# Shaping a nanobody against a RelE/ParE family toxin

The target is a Streptomyces toxin of the RelE/ParE family, part of a type II toxin-antitoxin system. The site spans a helical surface and the strand beside it.

Target sequence: MTYEIIWEPEALAQAERFAKEDPAGVRQVFTAVDHLADDPRPDGAFGSADVLRIHVGVYRVMYEISDQQVRVSVIHLGRVR

Starting nanobody: QVQLVESGGGLVQAGDSLRLSCAASGRESFFLSMGWFRQAPGKERERVASIDWLEKTTDYADSVKGRFTISRDNAKRTLYLQMNTLKPEDTAVYYCAASPSSIKTYWGQGTQVTVSS

Structure prediction before any mutation:
């Protein structure tokens, strides 16, 4: 089952801001997020059943899963440290 | 999940211009990259032009530089290709492509462009 990936506007704005200094690192974030389409609860994800976080390099990606709508929504992108 | 629909193709004469459009529909809210590809009979599909949102760059095949212009309208989720000074060598089926990342690409059904001498 393949989940649809939605980037919330705030998360996309955060990605754009980080990309000014670190385009390669942010590109890795987009790749990792796309993998969630086929595996929304990967090993290493942490949080609640429906709101999870993963680390990608120096970034933490926070996302929400709707199994009913078959959707992953990226709601926050932060820098760890 | 995402559908891409191309339009604007047709039969024109050498030296004419055409503008292709590609409308995206579906639940994906963002595409990291978008591009135009073409395939002539008996040839492999080749990239014509691409645009990268993250790096804010465009890229063109050498054969179309200076004649073709790619652009996108994010509000309408539409990709364009302005094709000027068309040549018979530009005859092909033109495909729109869009990717939310480096590992998944959505493709349109294609639109025929035919340039006669």
């Amino acid at each position: 089952m393949t989940y649809e990936i939605i980037w919330e506007p705030e998360a996309l704005a955060q990605a754009e801001r980080f990309a000014k200094e670190d385009p390669a690192g942010v590109r890795q974030v987009f790749t990792a997020v796309d993998h969630l389409a086929d595996d929304p609860r990967p090993d290493g994800a942490f949080g609640s059943a429906d709101v999870l976080r993963i680390h990608v390099g120096v970034y933490r990606v926070m996302y929400e899963i709707s199994d009913q709508q078959v959707r992953v929504s990226v709601i926050h992108l932060g820098r760890v440290r | 999940q995402v559908q891409l629909v191309e339009s604007g193709g047709g039969l024109v004469q050498a030296g004419d211009s055409l503008r292709l459009s590609c409308a995206a529909s579906g639940r994906e809210s963002f595409f990291l990259s978008m591009g135009w590809f073409r395939q002539a009979p008996g040839k492999e599909r080749e990239r014509v032009a691409s645009i990268d949102w993250l790096e804010k760059t465009t890229d063109y095949a050498d054969s179309v530089k200076g004649r073709f212009t790619i652009s996108r309208d994010n509000a309408k989720r539409t990709l364009y290709l302005q094709m000027n000074t068309l040549k018979p060598e530009d005859t092909a089926v033109y495909y729109c492509a869009a990717s939310p990342s480096s590992i998944k690409t959505y493709w349109g059904q294609g639109t025929q462009v035919t340039v006669s001498s």

The structures and binding effects described here are computed predictions, not measurements. Numbering runs sequentially along each chain, rather than by an antibody scheme.

The nanobody's three binding loops divide the site. CDR1 reaches the target's strand at Glu4 and Trp7, and its helical surface at Leu12 and Phe30. CDR2 covers target residues from Leu12 to Phe30, while CDR3 meets Asp34 and His35. Each replacement is made in the binder, on the best design so far, and judged against that design.

## Around target Phe30 and Asp34

What happens on changing leucine 32 to isoleucine in CDR1?

Result: The variant scores far above the starting design and is carried forward. Both side chains pack against target Phe30, so isoleucine's branching may simply fit better. Elsewhere, binder Glu55 and Lys56 gain packing against target Pro23 and Glu16 respectively, and binder Arg27 is no longer near the like-charged target Arg71.

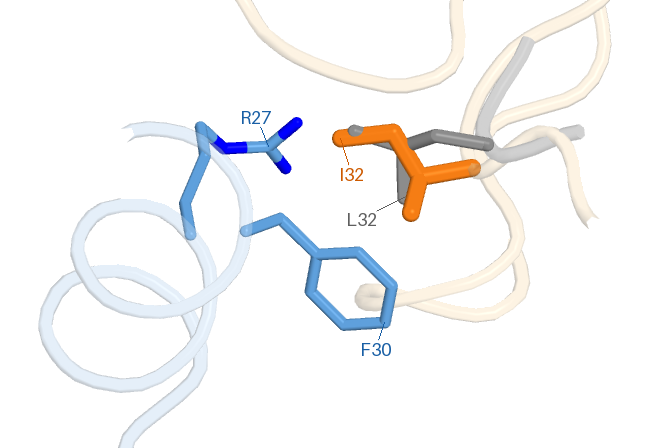
Leucine 32 to isoleucine beside target Arg27 and Phe30, with the old side chain gray, the new one orange and target residues blue. In every panel, a dashed line is a polar contact in that particular model; the text follows the consensus of the predictions, so the two can differ.

How does lysine 104 to serine in CDR3 fare?

Result: It is predicted to destabilize the complex greatly and is set aside. Lysine packs against target Asp34 and forms a salt bridge with it. The short, neutral serine offers only a hydrogen bond, suggesting that reach and positive charge matter here.

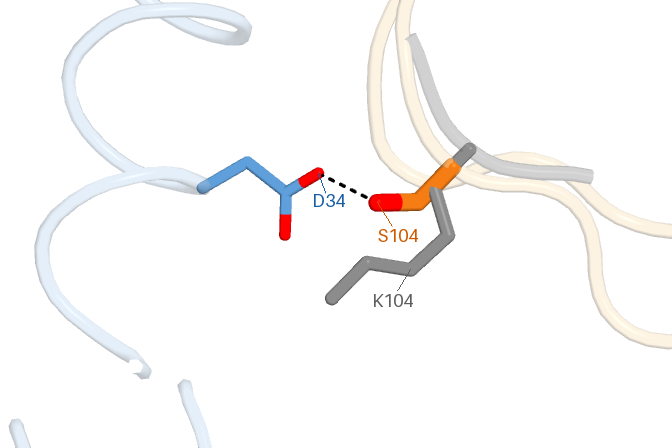
Lysine 104 to serine, with target Asp34.

What follows from isoleucine 32 to phenylalanine?

Result: This variant scores far below the best design so far, and Ile32 stays. Isoleucine rests against target Phe30, whereas phenylalanine yields no reliable binding arrangement. The ring may be too bulky, though no dependable contacts are available to confirm this.

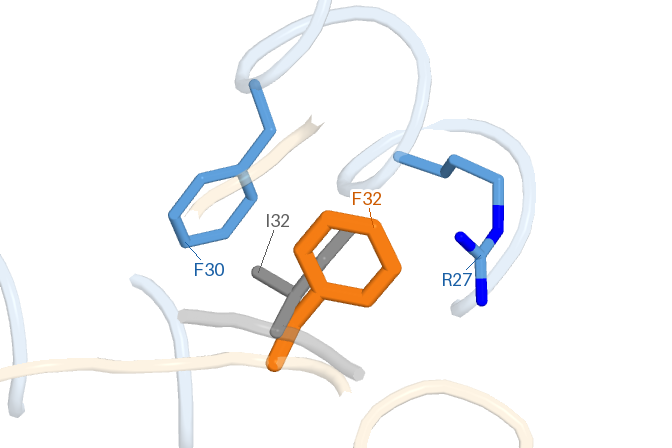
Isoleucine 32 to phenylalanine, near target Arg27 and Phe30.

## CDR2 and target Arg27

What is the effect of glutamate 55 to tyrosine?

Result: A large destabilization is predicted, so Glu55 remains. Tyrosine still lies against target Pro23 but cannot reproduce glutamate's salt bridge with target Arg27, which is the likely cost. Binder Leu54 also loses contact with target Phe30.

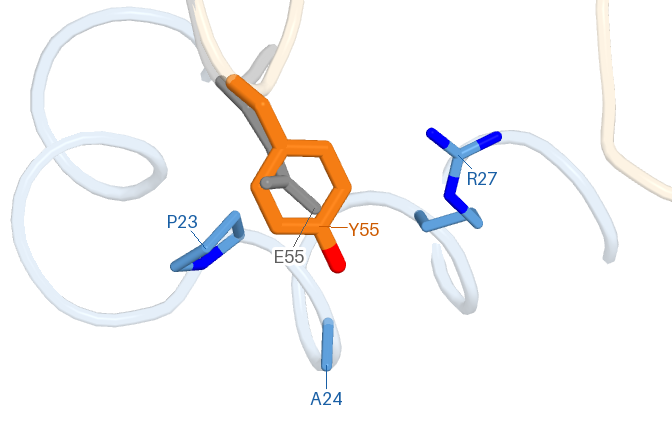
Glutamate 55 to tyrosine, with target Pro23, Ala24 and Arg27.

Next door, how does leucine 54 to phenylalanine compare?

Result: It scores far below the best design so far and is dropped. Leucine nestles among target Ala19, Val26, Arg27 and Phe30. With phenylalanine, the binder cannot be placed with confidence, perhaps because this hollow does not accommodate a rigid ring.

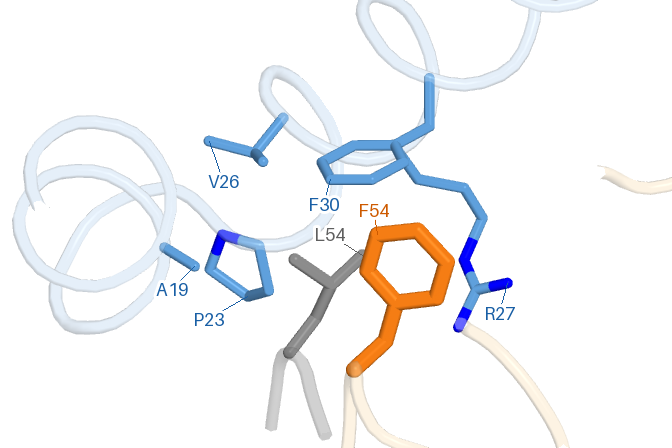
Leucine 54 to phenylalanine, among target Ala19, Pro23, Val26, Arg27 and Phe30.

What does aspartate 52 to asparagine do?

Result: The replacement is predicted to destabilize the complex severely, and Asp52 is retained. Aspartate forms a salt bridge with target Arg27, while asparagine, similar in shape but neutral, holds no consistent target contact. That points to charge. Binder Ser29 also loses its contacts with target Ile6 and Trp7.

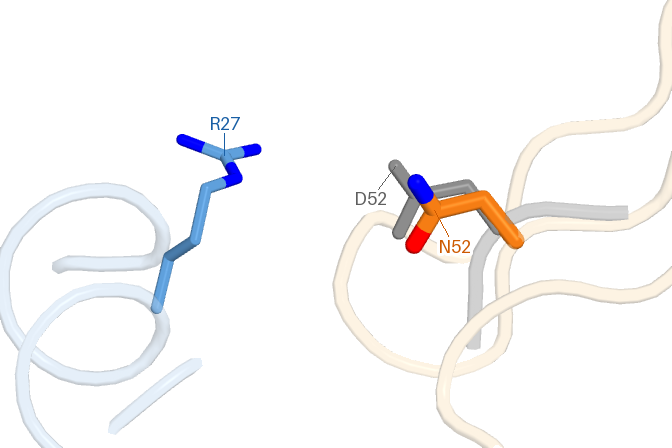
Aspartate 52 to asparagine, with target Arg27.

## The target's strand and the nearby aspartates

In CDR1, what comes of glycine 26 to phenylalanine?

Result: The variant scores below the best design so far and is not kept. Glycine only grazes target Glu4, and the ring packs against it. However, binder Ser29 loses its packing on target Ile6 and its hydrogen bond to the Trp7 backbone, suggesting that the loop is disturbed.

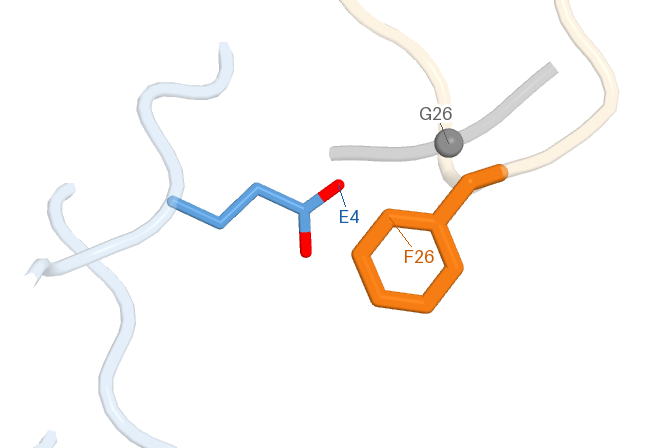
Glycine 26 to phenylalanine, with target Glu4.

How does the complex respond to serine 29 to valine?

Result: It is predicted to be destabilized, so Ser29 stays. Serine makes a backbone-to-backbone hydrogen bond with target Ile5, packs against Ile6 and hydrogen bonds to the Trp7 backbone. Valine sustains none of these, probably because it lacks the hydroxyl and adds bulk close to the strand.

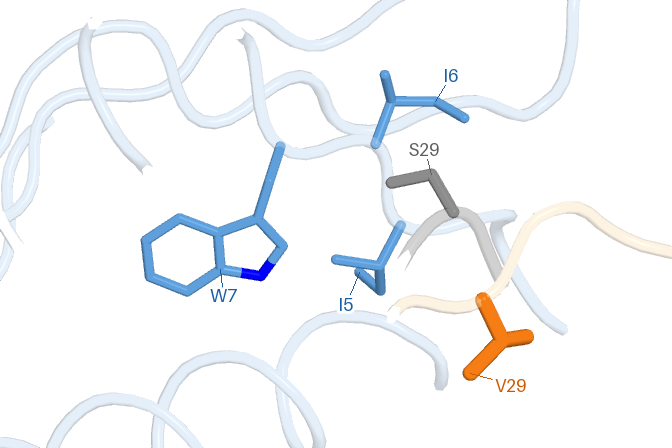
Serine 29 to valine, along target Ile5, Ile6 and Trp7.

In CDR3, what about lysine 104 to arginine?

Result: This replacement is predicted to stabilize the complex and is carried forward. Arginine preserves lysine's packing and salt bridge with target Asp34 and adds a salt bridge to Asp38. Its broad charged tip seems able to serve both acids, outweighing the renewed proximity of binder Arg27 to target Arg71.

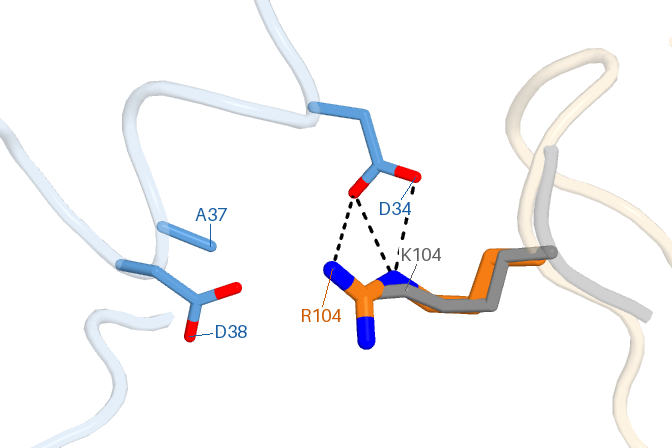
Lysine 104 to arginine, with target Asp34, Ala37 and Asp38.

Back in CDR1, how does glutamate 28 to tyrosine fare?

Result: It scores above the best design so far and takes its place. Glutamate scarcely reaches target Ile5. Tyrosine packs against Ile5 and Asp34 and hydrogen bonds to the latter, plausibly tying strand to helix while removing negative charge near an acid. Binder Arg27 loses its salt bridge with target Glu4 and its proximity to Arg71, but gains packing on Thr2 and a backbone hydrogen bond with Ile5.

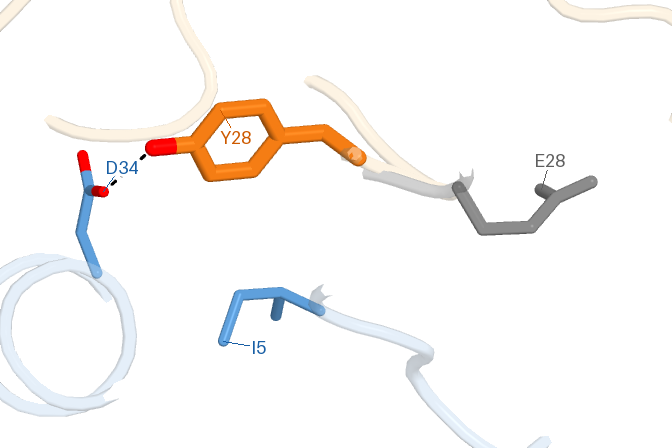
Glutamate 28 to tyrosine, with target Ile5 and Asp34 and the old binder superimposed on the new pose.

What does the binder's arginine 27 to methionine change?

Result: The variant scores about level with the best design so far, and Arg27 stays. Methionine keeps the packing against target Thr2 and Glu4 and the backbone hydrogen bond with Ile5, so the charge appears dispensable.

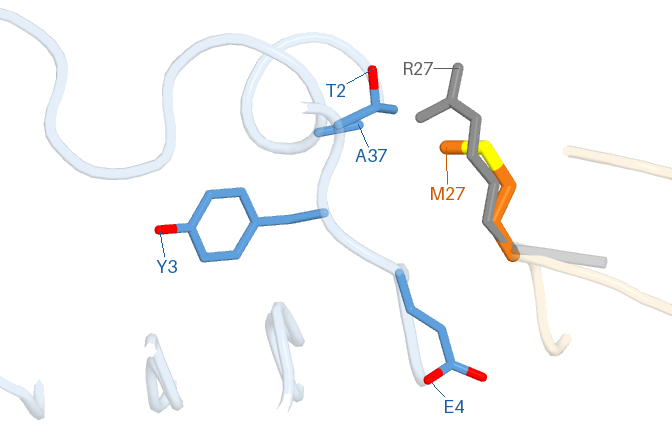
Binder arginine 27 to methionine, near target Thr2, Tyr3, Glu4 and Ala37.

What is the outcome of glycine 26 to tyrosine?

Result: It is predicted to destabilize the complex and is discarded. Where glycine brushes target Glu4, tyrosine merely brushes Glu4 and Ile6, and binder Arg27 stops packing against Glu4. Both rings tried here may cost the loop room or flexibility that glycine provides.

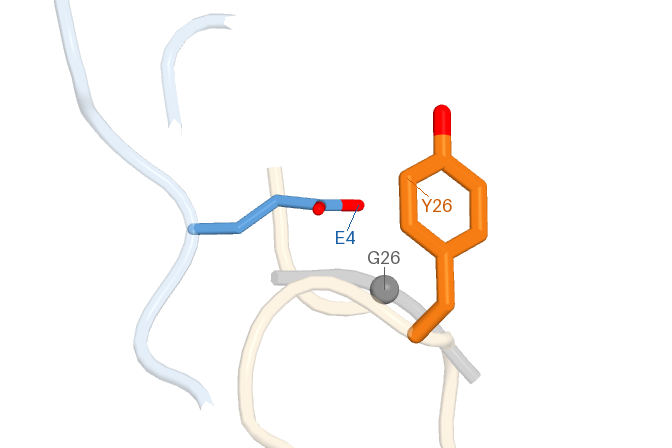
Glycine 26 to tyrosine, with target Glu4.

## CDR3 on the helix and CDR1 on the strand

How does proline 100 to isoleucine in CDR3 compare?

Result: This variant scores far below the best design so far, so Pro100 remains. Proline only skims target Phe30 and Asp34. Isoleucine packs against Asp34, but binder Ser101 loses its packing and hydrogen bond there, and binder Leu54 leaves target Phe30. Proline's rigidity probably holds the loop in position.

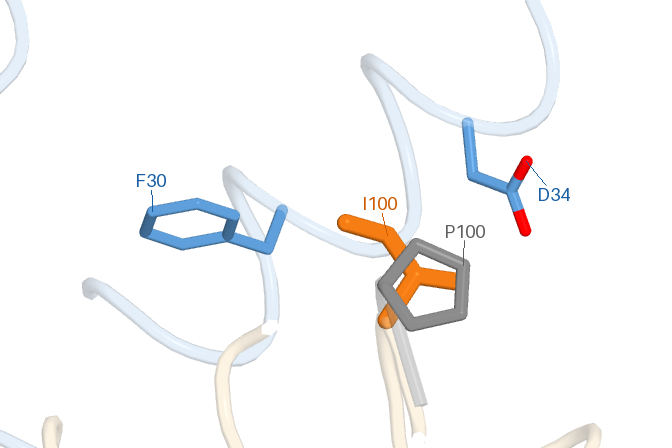
Proline 100 to isoleucine, with target Phe30 and Asp34.

What happens with the binder's arginine 27 to asparagine?

Result: Predicted stability is essentially unchanged, and the replacement is not adopted. The shorter side chain gives up target Thr2, but packing against Glu4 and the backbone hydrogen bond with Ile5 persist.

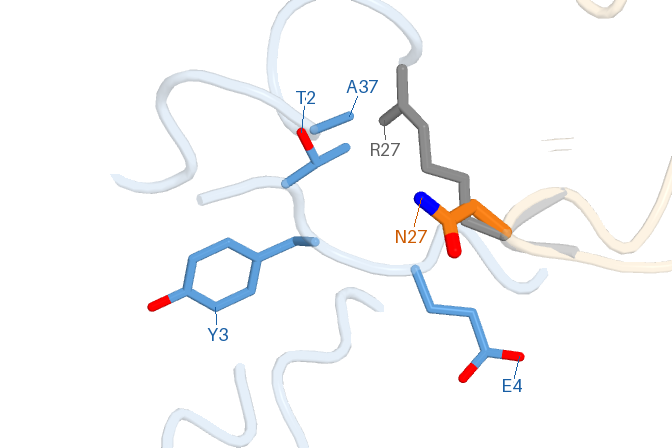
Binder arginine 27 to asparagine, near target Thr2, Tyr3, Glu4 and Ala37.

What follows from serine 101 to histidine in CDR3?

Result: It is predicted to destabilize the complex greatly and is dropped. Histidine keeps serine's packing against target Phe30 and Asp34 and the hydrogen bond to Asp34, and also reaches Thr31. Binder Arg27 gains a salt bridge with target Asp38, and binder Ser102 packs against target Arg27. Yet binder Ile103 loses target Asp34 and His35, and binder Leu54 loses target Phe30. The larger side chain seems to displace its neighbors.

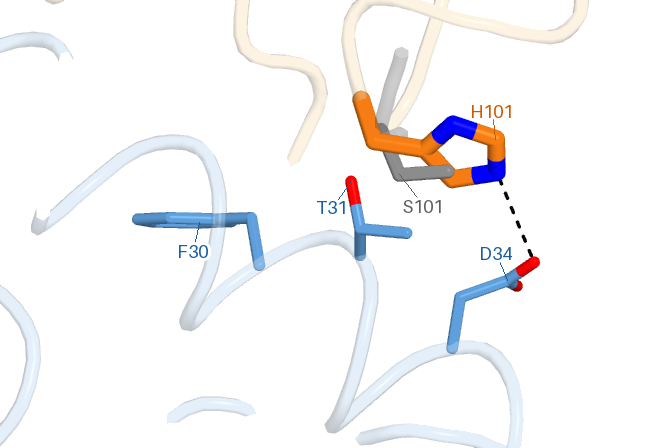
Serine 101 to histidine, with target Phe30, Thr31 and Asp34.

How does the binder's arginine 27 to lysine fare?

Result: It scores on a par with the best design so far, which stands. Lysine loses target Thr2 but keeps the Glu4 packing and the Ile5 backbone bond. Every replacement tried here preserves those contacts, which may explain the tolerance.

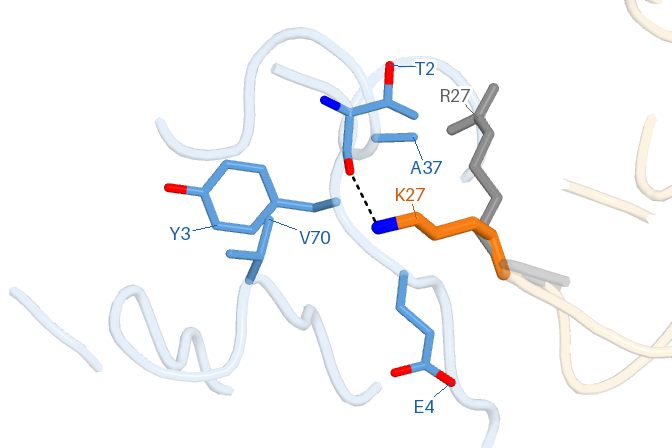
Binder arginine 27 to lysine, near target Thr2, Tyr3, Glu4, Ala37 and Val70.

What is the effect of serine 102 to glutamate in CDR3?

Result: The variant scores about the same as the best design so far, and Ser102 is kept. Serine lightly touches target Arg27 and Thr31. Glutamate packs against that arginine without forming a salt bridge, which may be why its charge brings no gain.

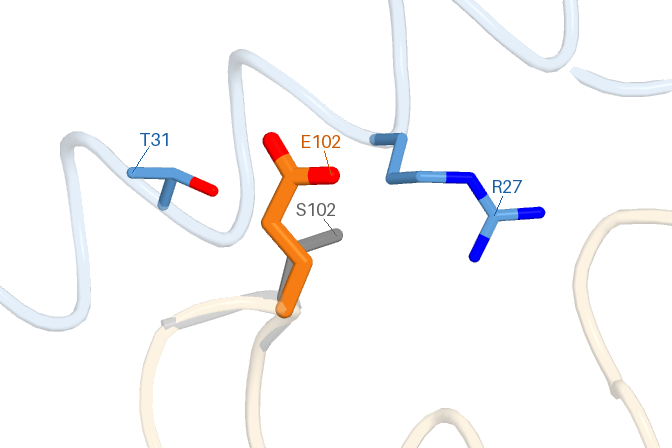
Serine 102 to glutamate, with target Arg27 and Thr31.

## What this target wants from a binder

The best design overall combines leucine 32 to isoleucine, lysine 104 to arginine and glutamate 28 to tyrosine. It scores far above the start and has a confidently predicted interface.

Final nanobody: QVQLVESGGGLVQAGDSLRLSCAASGRYSFFISMGWFRQAPGKERERVASIDWLEKTTDYADSVKGRFTISRDNAKRTLYLQMNTLKPEDTAVYYCAASPSSIRTYWGQGTQVTVSS

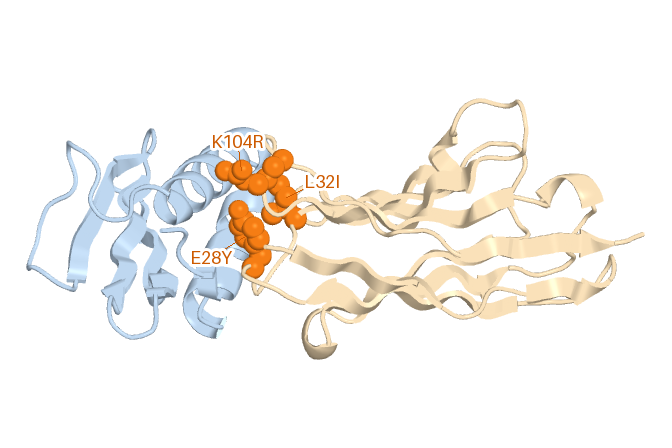
The whole final complex, with the target pale blue, the binder pale orange and side chains that differ from the start as orange spheres.

The predictions favor aliphatic side chains around target Phe30, namely binder Ile32 and Leu54. They also favor matched charges: binder Asp52 and Glu55 against target Arg27, and binder Arg104 against target Asp34 and Asp38. Along the strand, binder Ser29 supplies a small hydrogen-bonding side chain, and Tyr28 spans target Ile5 and Asp34. Binder Phe30, Trp53, Lys56 and Ile103 also make contacts, but their importance is untested.

Binder positions 27 and 102 tolerate the replacements tried. Elsewhere, the predictions argue against aromatic rings at 26, 32 and 54, against removing charge at 52, 55 or 104, and against swapping Ser29, Pro100 or Ser101 for bulkier residues. An added contact appears to be a poor trade when it dislodges those around it.